Designing an antibody against ribosomal protein bS18

The starting design is an antibody Fv that sits on bacterial small ribosomal subunit protein bS18, mainly through its heavy-chain loops. No assay stands behind this account: every structure and every effect on binding is a model's prediction.

Target: MNKKSGRDSGLAMPKRRKSDPLVAAKIEFVDYKDVNLLRKFLSESGKILPARITGTSRTNQRMITKAIKRARAIGLLPFSGNS

Starting design: VH: QVQLVQSGAEVKKPGSSVKVSCKASGGSISSLVISWVRQAPGQGLEWMGWILPALGQANYAQKFQGRVIITADESSNTAYMELNSLKSEDTAVYYCAKINLESDDDDDDDWVFIFDIWGQGTMVTVSS VL: DIVLTQTPLSLPVSLGDQASISCRSSQSLVSSKGVNHLHWYLQKPGQSPKLLIYKGSTRASGVPDRFSGSGSGTDFTLKISRVEAEDLGVYFCSQDVKDHPITFGAGTKLELK

Here is the predicted structure of the unmutated complex.
Amino acid sequence: MNKKSGRDSGLAMPKRRKSDPLVAAKIEFVDYKDVNLLRKFLSESGKILPARITGTSRTNQRMITKAIKRARAIGLLPFSGNS
Amino acid sequence: QVQLVQSGAEVKKPGSSVKVSCKASGGSISSLVISWVRQAPGQGLEWMGWILPALGQANYAQKFQGRVIITADESSNTAYMELNSLKSEDTAVYYCAKINLESDDDDDDDWVFIFDIWGQGTMVTVSS
Amino acid sequence: DIVLTQTPLSLPVSLGDQASISCRSSQSLVSSKGVNHLHWYLQKPGQSPKLLIYKGSTRASGVPDRFSGSGSGTDFTLKISRVEAEDLGVYFCSQDVKDHPITFGAGTKLELK
Repeated sequence: MNKKSGRDSGLAMPKRRKSDPLVAAKIEFVDYKDVNLLRKFLSESGKILPARITGTSRTNQRMITKAIKRARAIGLLPFSGNS
Repeated sequence: QVQLVQSGAEVKKPGSSVKVSCKASGGSISSLVISWVRQAPGQGLEWMGWILPALGQANYAQKFQGRVIITADESSNTAYMELNSLKSEDTAVYYCAKINLESDDDDDDDWVFIFDIWGQGTMVTVSS
Repeated sequence: DIVLTQTPLSLPVSLGDQASISCRSSQSLVSSKGVNHLHWYLQKPGQSPKLLIYKGSTRASGVPDRFSGSGSGTDFTLKISRVEAEDLGVYFCSQDVKDHPITFGAGTKLELK
């Protein structure tokens, strides 16, 4: 088995550790004016992507969320669209 | 509307690898979440994993962990699925599909993942 | 893994019939916030699957209103009020409950008698 049996996992897909993208990029502080960075954390409809998808730590998720909300408030990013 | 076009059918020997491509048109792959799903002949559907190309984040079903590598190349607007150590039971049609992420509220953790756009499928046959 | 059990596996019909397909889950598919994580796909012969209904009862864009989804918890039903020739194929239910791998039912083949 490419490893033993990919099927011996009777477990539900467990929560997996993912590489935090801000840590990988060595970003300690998120500039809310860096719209190119912030857009990477938005869905097609402009909603803030969940950490389940992005791999972002709880602390960094809060920082990204705050930065996106600030960017929206001053017109640098749109608010999410209707779906 | 985004369209997904996959590479052609492949015939492989056991123990080898296959790499299937999924090219997006009508939109940038960077704004998408691309998933891979396979279907053995006459059988149901089996989810393999997804990738968020904008961040290079991939997630794999446990069954395929260690055998599957899902990647994306933003410059060619193409996602890839590589399956290693092929066995006869890996004979299937492999689909790429765009995940549409639905949520009732901004930054809500209770997201719904649905496959709204599918590639045409790539038949991979593993036989000696 | 969350197991989805579809019944029947084969559903022979005449055009114009009402059809009903069941999907039963090994555990609840409704989140603590009340979001339904059960979806339906149709795979017509020789084609890729297409999204039909999501969140239990919401029709995808372009899906006729003769398709309706219902159910909650562990028991879900897809109904077609009057079957047309374009409705023939295999229907799959699917779930995406948080912290579980996405899984599909084995499919229900809707076919002419």

Antibody residues are marked HC (heavy chain) or LC (light chain), and unmarked residues belong to the target. Numbering runs sequentially along each chain, without an antibody scheme.

In CDR-H2, HC W50 and HC L52 rest on I53, HC A54 on K40, and HC L55 against P21, K40, F41 and T54. In CDR-H3, HC W111 and HC F113 cover K47, P50, R52 and I53, while HC K98 forms a salt bridge with E44 and HC D106 with R72. This is the first working design, and each mutant is built on and compared with the working design of the moment.

1. What happens with HC Q57Y in CDR-H2 and LC K98H in CDR-L3? The mutant is predicted to be damaging. The glutamine hydrogen-bonds to the backbone of S19 and T54, whereas the tyrosine, in a shifted pose, only packs against R17, I53 and G55. LC H98 sits more firmly on R52 than the lysine does, but this may not repay the lost bonds.

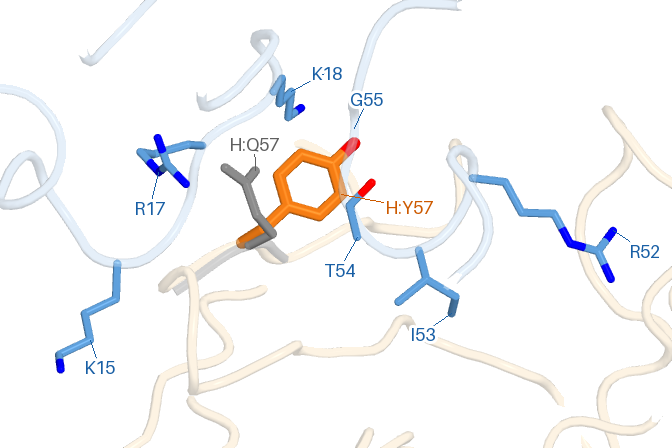
HC Q57Y near R17, I53, T54 and G55, with the old binder laid onto the new pose; close-ups show old side chains in gray, new ones in orange and target residues in blue. Dashes in these pictures mark polar contacts in a single prediction; some don't hold up in repeat predictions, and the text doesn't count them.

2. How does the design take HC S103G and HC F113P in CDR-H3, with LC H100N? These mutations are predicted to be neutral, so the working design stays. The backbone bond from HC 103 to K47 disappears, and the proline keeps R52 but lets go of I53. LC 100 is peripheral either way. As the pose moves, HC D105 reaches K47 and the I48 backbone, perhaps compensating.

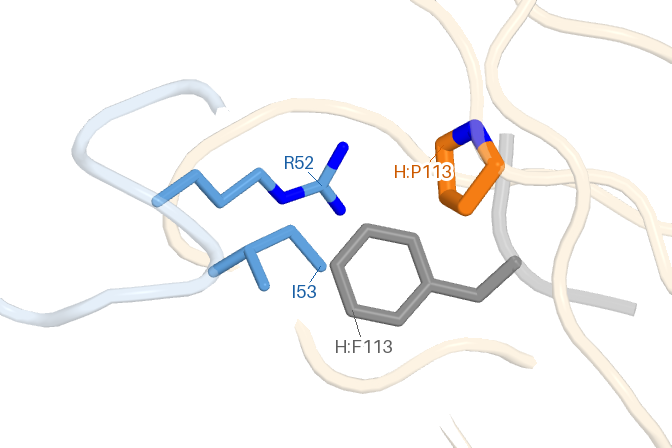
HC F113P beside R52 and I53.

3. What about HC L32V in CDR-H1, with HC L52P and HC L55R in CDR-H2? Together they are predicted to be severely deleterious. The original leucines cover E44, the L49 and I53 patch, and the surface around P21 and F41. The mutant has no reliable pose, so its contacts are unknown. Proline could distort the loop and arginine could clash with the charge of K40, but neither is tested alone.

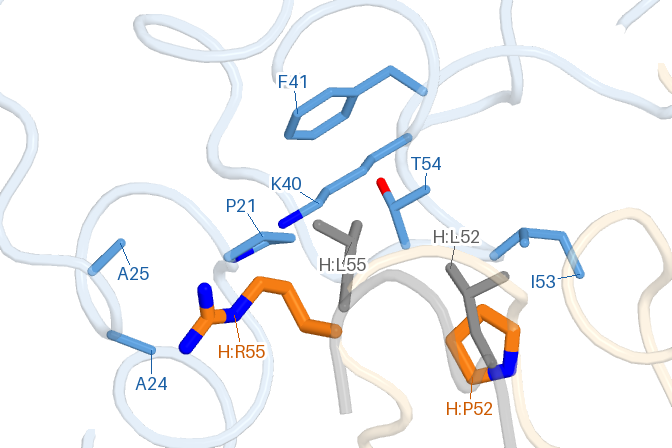
HC L55R and HC L52P, with P21, K40, F41, I53 and T54.

4. Do HC L101V and HC F115L, both in CDR-H3, make a difference? The pair is predicted to be tolerated, without gain, and is not kept. Like the leucine, the valine only grazes the region of L49 and I53. HC 115 has no lasting target contact in either form.

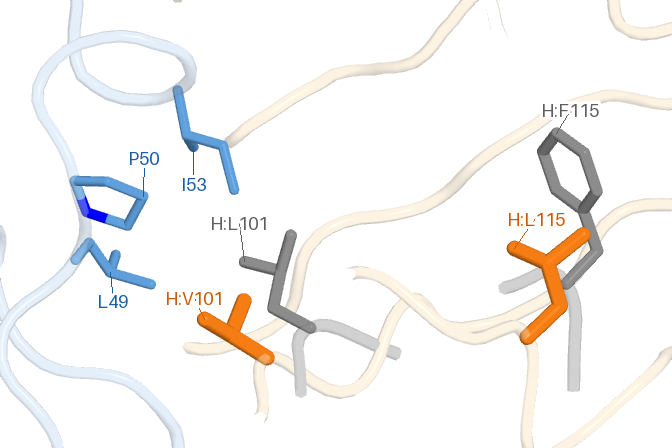
HC L101V and HC F115L, with L49, P50 and I53.

5. What comes of tyrosines in CDR-H2 and CDR-H3, HC L55Y and HC W111Y? The prediction is a deleterious change. The tyrosines bond to the backbone of K40 and I48, respectively, but HC 55 stops packing on K40 and F41. The pose shifts, taking HC L52 off L49 and T54, and HC A54 off K40. Close nonpolar fit may be worth more here than added hydrogen bonds.

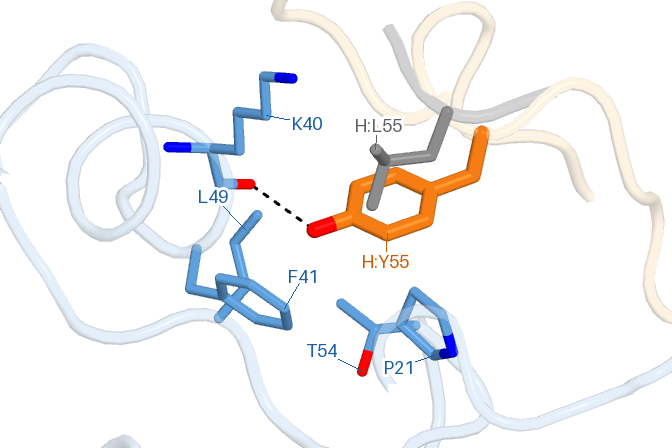
HC L55Y near P21, K40, F41 and T54, with the old binder laid onto the new pose.

6. How do HC K98R in CDR-H3 and LC P101F in CDR-L3 fare? This combination is predicted to be damaging. Arginine preserves the salt bridge with E44, and the phenylalanine loses only the proline's faint touch on M13. HC Q57 slips off T54, but that also happens in neutral mutant 2, so the contacts leave the decline unexplained.

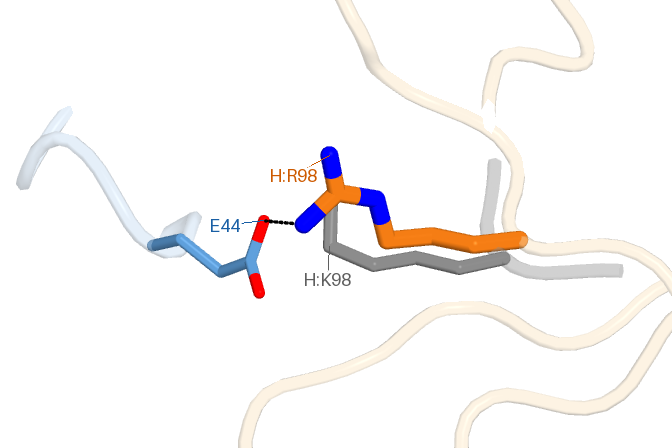
HC K98R beside E44.

7. What follows from HC A54S in CDR-H2 with HC F113R in CDR-H3? The mutant is predicted to be highly damaging. The alanine packs on K40 and the phenylalanine on R52 and I53, but the replacements cannot be placed with confidence. An arginine facing R52 could be repelled, though the serine may share the blame.

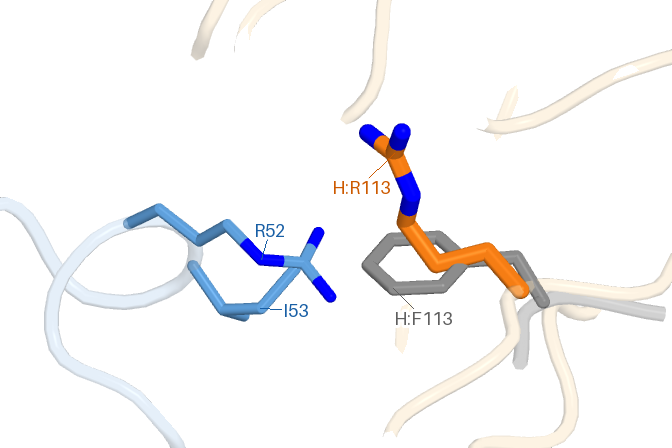
HC F113R with R52 and I53.

8. And HC L52V and HC L55H in CDR-H2, plus HC D109Y in CDR-H3? These are predicted to be strongly deleterious. The shorter valine holds I53 but misses L49 and T54. Histidine bonds to the K40 backbone yet also leaves T54, as does HC Q57, while HC 109 loses a slight contact with P50. Thinner packing by CDR-H2 is a plausible cause.

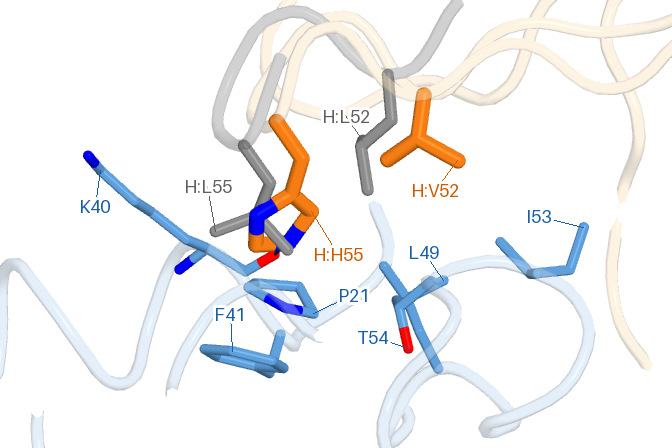
HC L55H and HC L52V among P21, K40, F41, L49, I53 and T54.

9. What is the effect of HC N59S in CDR-H2 and LC D96Y in CDR-L3? It is predicted to be neutral, and neither mutation is kept. The asparagine skims M13, R16 and K18, and the aspartate skims R52. Neither replacement stays on the target, so little seems to be at stake in these contacts.

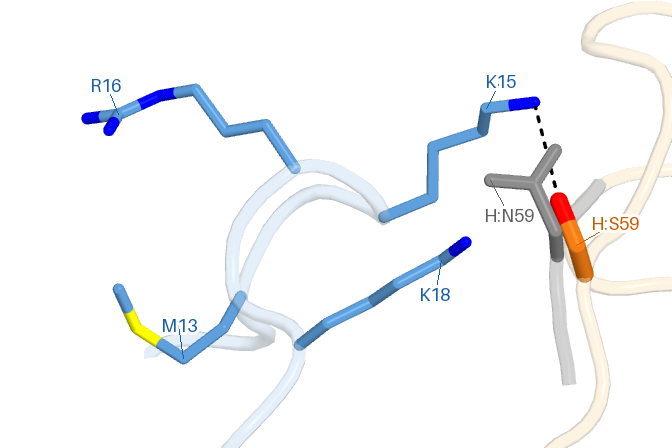
HC N59S with M13, R16 and K18.

10. Where do HC S31N in CDR-H1 and HC G56D in CDR-H2 lead? The mutant is predicted to be beneficial and becomes the working design. The serine hardly reaches E44, whereas the longer asparagine hydrogen-bonds to the backbone of R39 and L42 in a shifted pose. HC D56 makes no steady contact, although its charge may suit this basic target. Their contributions cannot be separated.

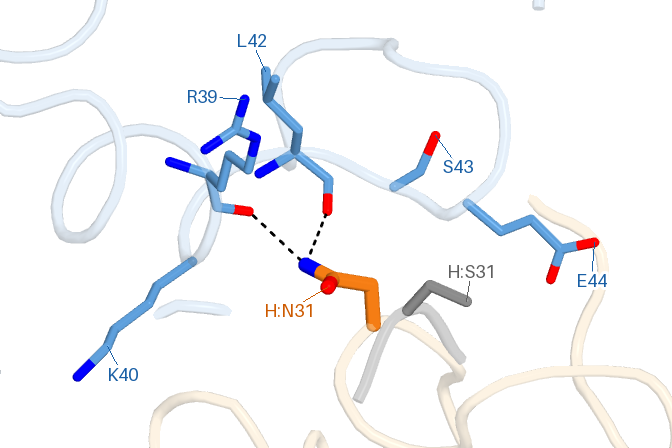
HC S31N near R39, L42 and E44, with the old binder laid onto the new pose.

11. Does anything change with HC L101M and HC W111F in CDR-H3, plus LC K98Q? They are predicted to be tolerated, no more, and are left behind. Methionine turns a marginal position into one that packs on L49 and P50 and bonds through its backbone to K47. Phenylalanine keeps P50 but gives up the tryptophan's contacts with K47, I48 and R52. LC 98 still only brushes R52. Gains and losses may cancel.

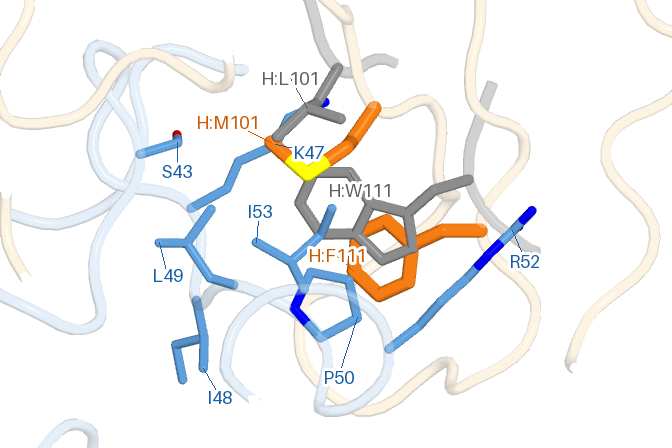
HC W111F and HC L101M along K47, I48, L49, P50 and R52.

12. How does CDR-H2 respond to HC L52Y and HC A58R? The pair is predicted to be advantageous, and both join the working design. Tyrosine retains the leucine's packing on L49 and I53 and adds a bond to the K40 backbone, although HC L32 comes off E44. HC 58 stays clear of the target. The tyrosine is the more visible explanation, but it is not isolated.

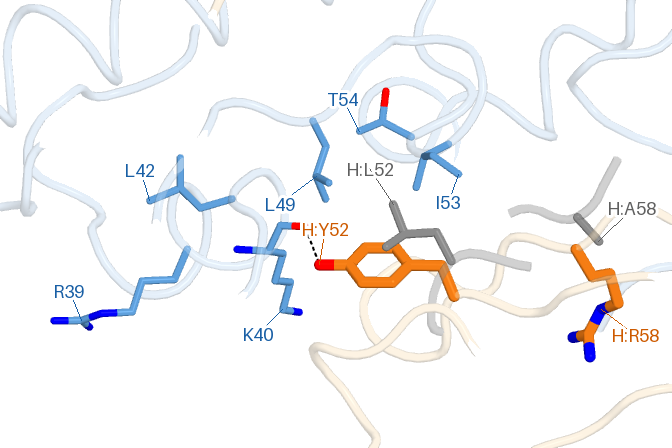
HC L52Y and HC A58R, with K40, L49 and I53.

13. What do HC L55M in CDR-H2 and HC F113Y in CDR-H3 bring? The result is predicted to be very damaging. Methionine touches the same P21, K40, F41 and T54 as leucine, while tyrosine keeps I53 and swaps packing on R52 for a hydrogen bond. Such modest contact changes do not account for so large a drop.

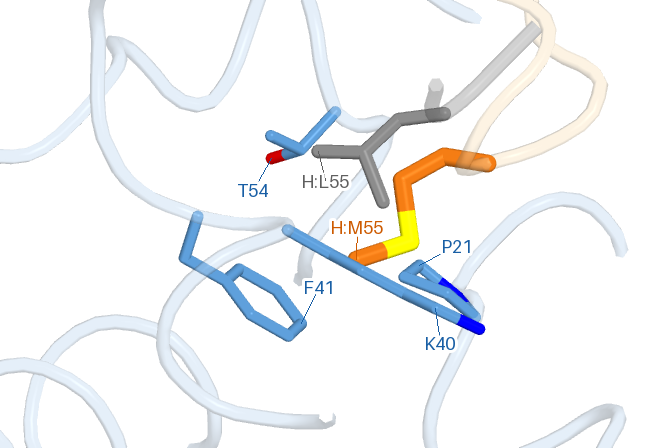
HC L55M against P21, K40, F41 and T54.

14. What if CDR-H3 carries HC L101V, HC E102D and HC W111T? This set is predicted to be beneficial and is carried forward. HC 101 moves from I53 onto L49 and P50 and bonds through its backbone to K47. HC 102 loses its bond to S83. Threonine releases K47 and I48 but keeps P50 and the backbone bond to R52. In the new pose, HC D104 bonds to the I48 backbone and pairs with R72. Since HC L101V brings no gain in mutant 4, the smaller side chains may help jointly, by letting the loop resettle.

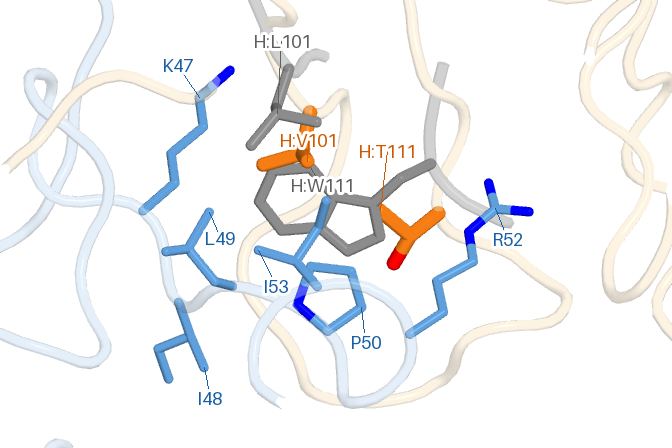
HC W111T and HC L101V along K47, L49, P50, R52 and I53.

15. What about the reversion HC Y52L in CDR-H2, with HC F113G in CDR-H3? The outcome is predicted to be neutral, leaving the working design as it is. Leucine keeps L49 and I53 but cannot make the tyrosine's bonds to the K40 and L42 backbone. Glycine abandons P50, R52 and I53. HC N31 regains its bonds to R39 and L42, possibly offsetting the losses. Neither ring appears indispensable.

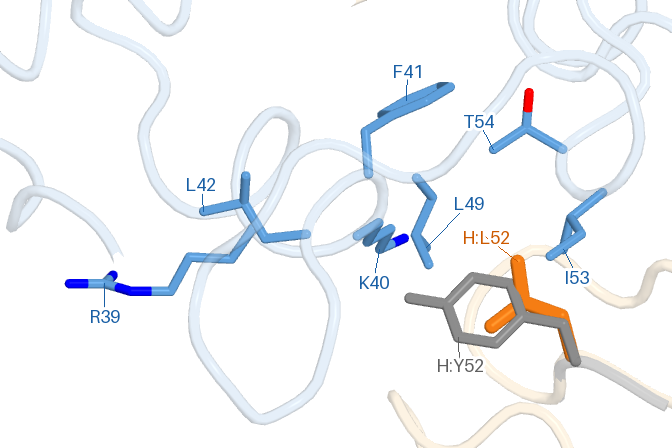
HC Y52L near K40, L42, L49 and I53.

16. How do HC A54Q and HC L55Y in CDR-H2 go with HC D106H in CDR-H3? The mutant is predicted to be heavily deleterious. Glutamine scarcely meets K40, and tyrosine again trades packing on K40 and F41 for a backbone bond. Histidine loses the aspartate's hold on Q61 and T65. CDR-H1 also leaves E44 as the pose shifts, suggesting that the bulkier residues unseat the neighbouring loops.

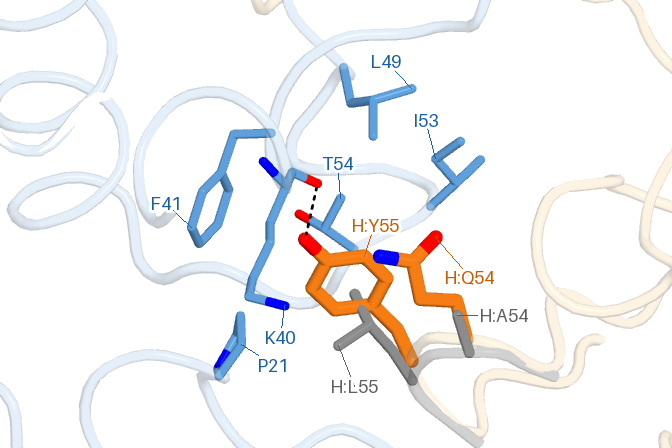
HC L55Y and HC A54Q near P21, K40, F41 and T54, with the old binder laid onto the new pose.

The best design overall is mutant 14, which carries HC S31N, L52Y, G56D, A58R, L101V, E102D and W111T. It is predicted to be far better than the start, with a confidently modelled interface.

Final design: VH: QVQLVQSGAEVKKPGSSVKVSCKASGGSISNLVISWVRQAPGQGLEWMGWIYPALDQRNYAQKFQGRVIITADESSNTAYMELNSLKSEDTAVYYCAKINVDSDDDDDDDTVFIFDIWGQGTMVTVSS VL: DIVLTQTPLSLPVSLGDQASISCRSSQSLVSSKGVNHLHWYLQKPGQSPKLLIYKGSTRASGVPDRFSGSGSGTDFTLKISRVEAEDLGVYFCSQDVKDHPITFGAGTKLELK

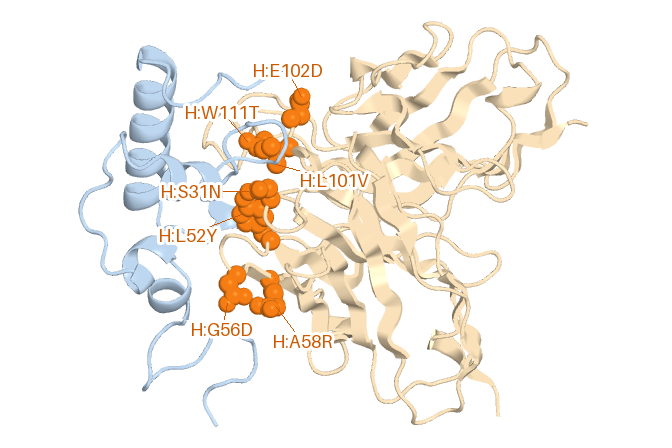
The whole final complex, with the target in pale blue, the binder in pale orange and the side chains that differ from the start as orange spheres.

What, then, does bS18 want from a binder? The predictions favor nonpolar cover for L49, P50 and I53, supplied here by HC V33, HC W50, HC Y52, HC V101 and HC F113. They also favor a small alanine at HC 54 and leucine at HC 55, against the surface around K40 and F41. Every mutant altering either position fares worse, although always alongside other mutations.

Around this core, the favored groups bond to the target's backbone or complement its positive charge. HC N31 meets E44 backbone to backbone, HC Y52 bonds to K40 and L42, and HC Q57 to S19. Among the aspartates, HC D104 pairs with R72, HC D106 bonds to T65, and HC D108 and LC D96 engage R52. A compact threonine is enough at HC 111.

The predictions argue against trading CDR-H2 packing for an extra hydrogen bond, and against arginine facing K40 or R52. HC 113 can shrink to proline or glycine in the mutants tried, while those with arginine or tyrosine there do far worse, though neither is shown to be the cause on its own.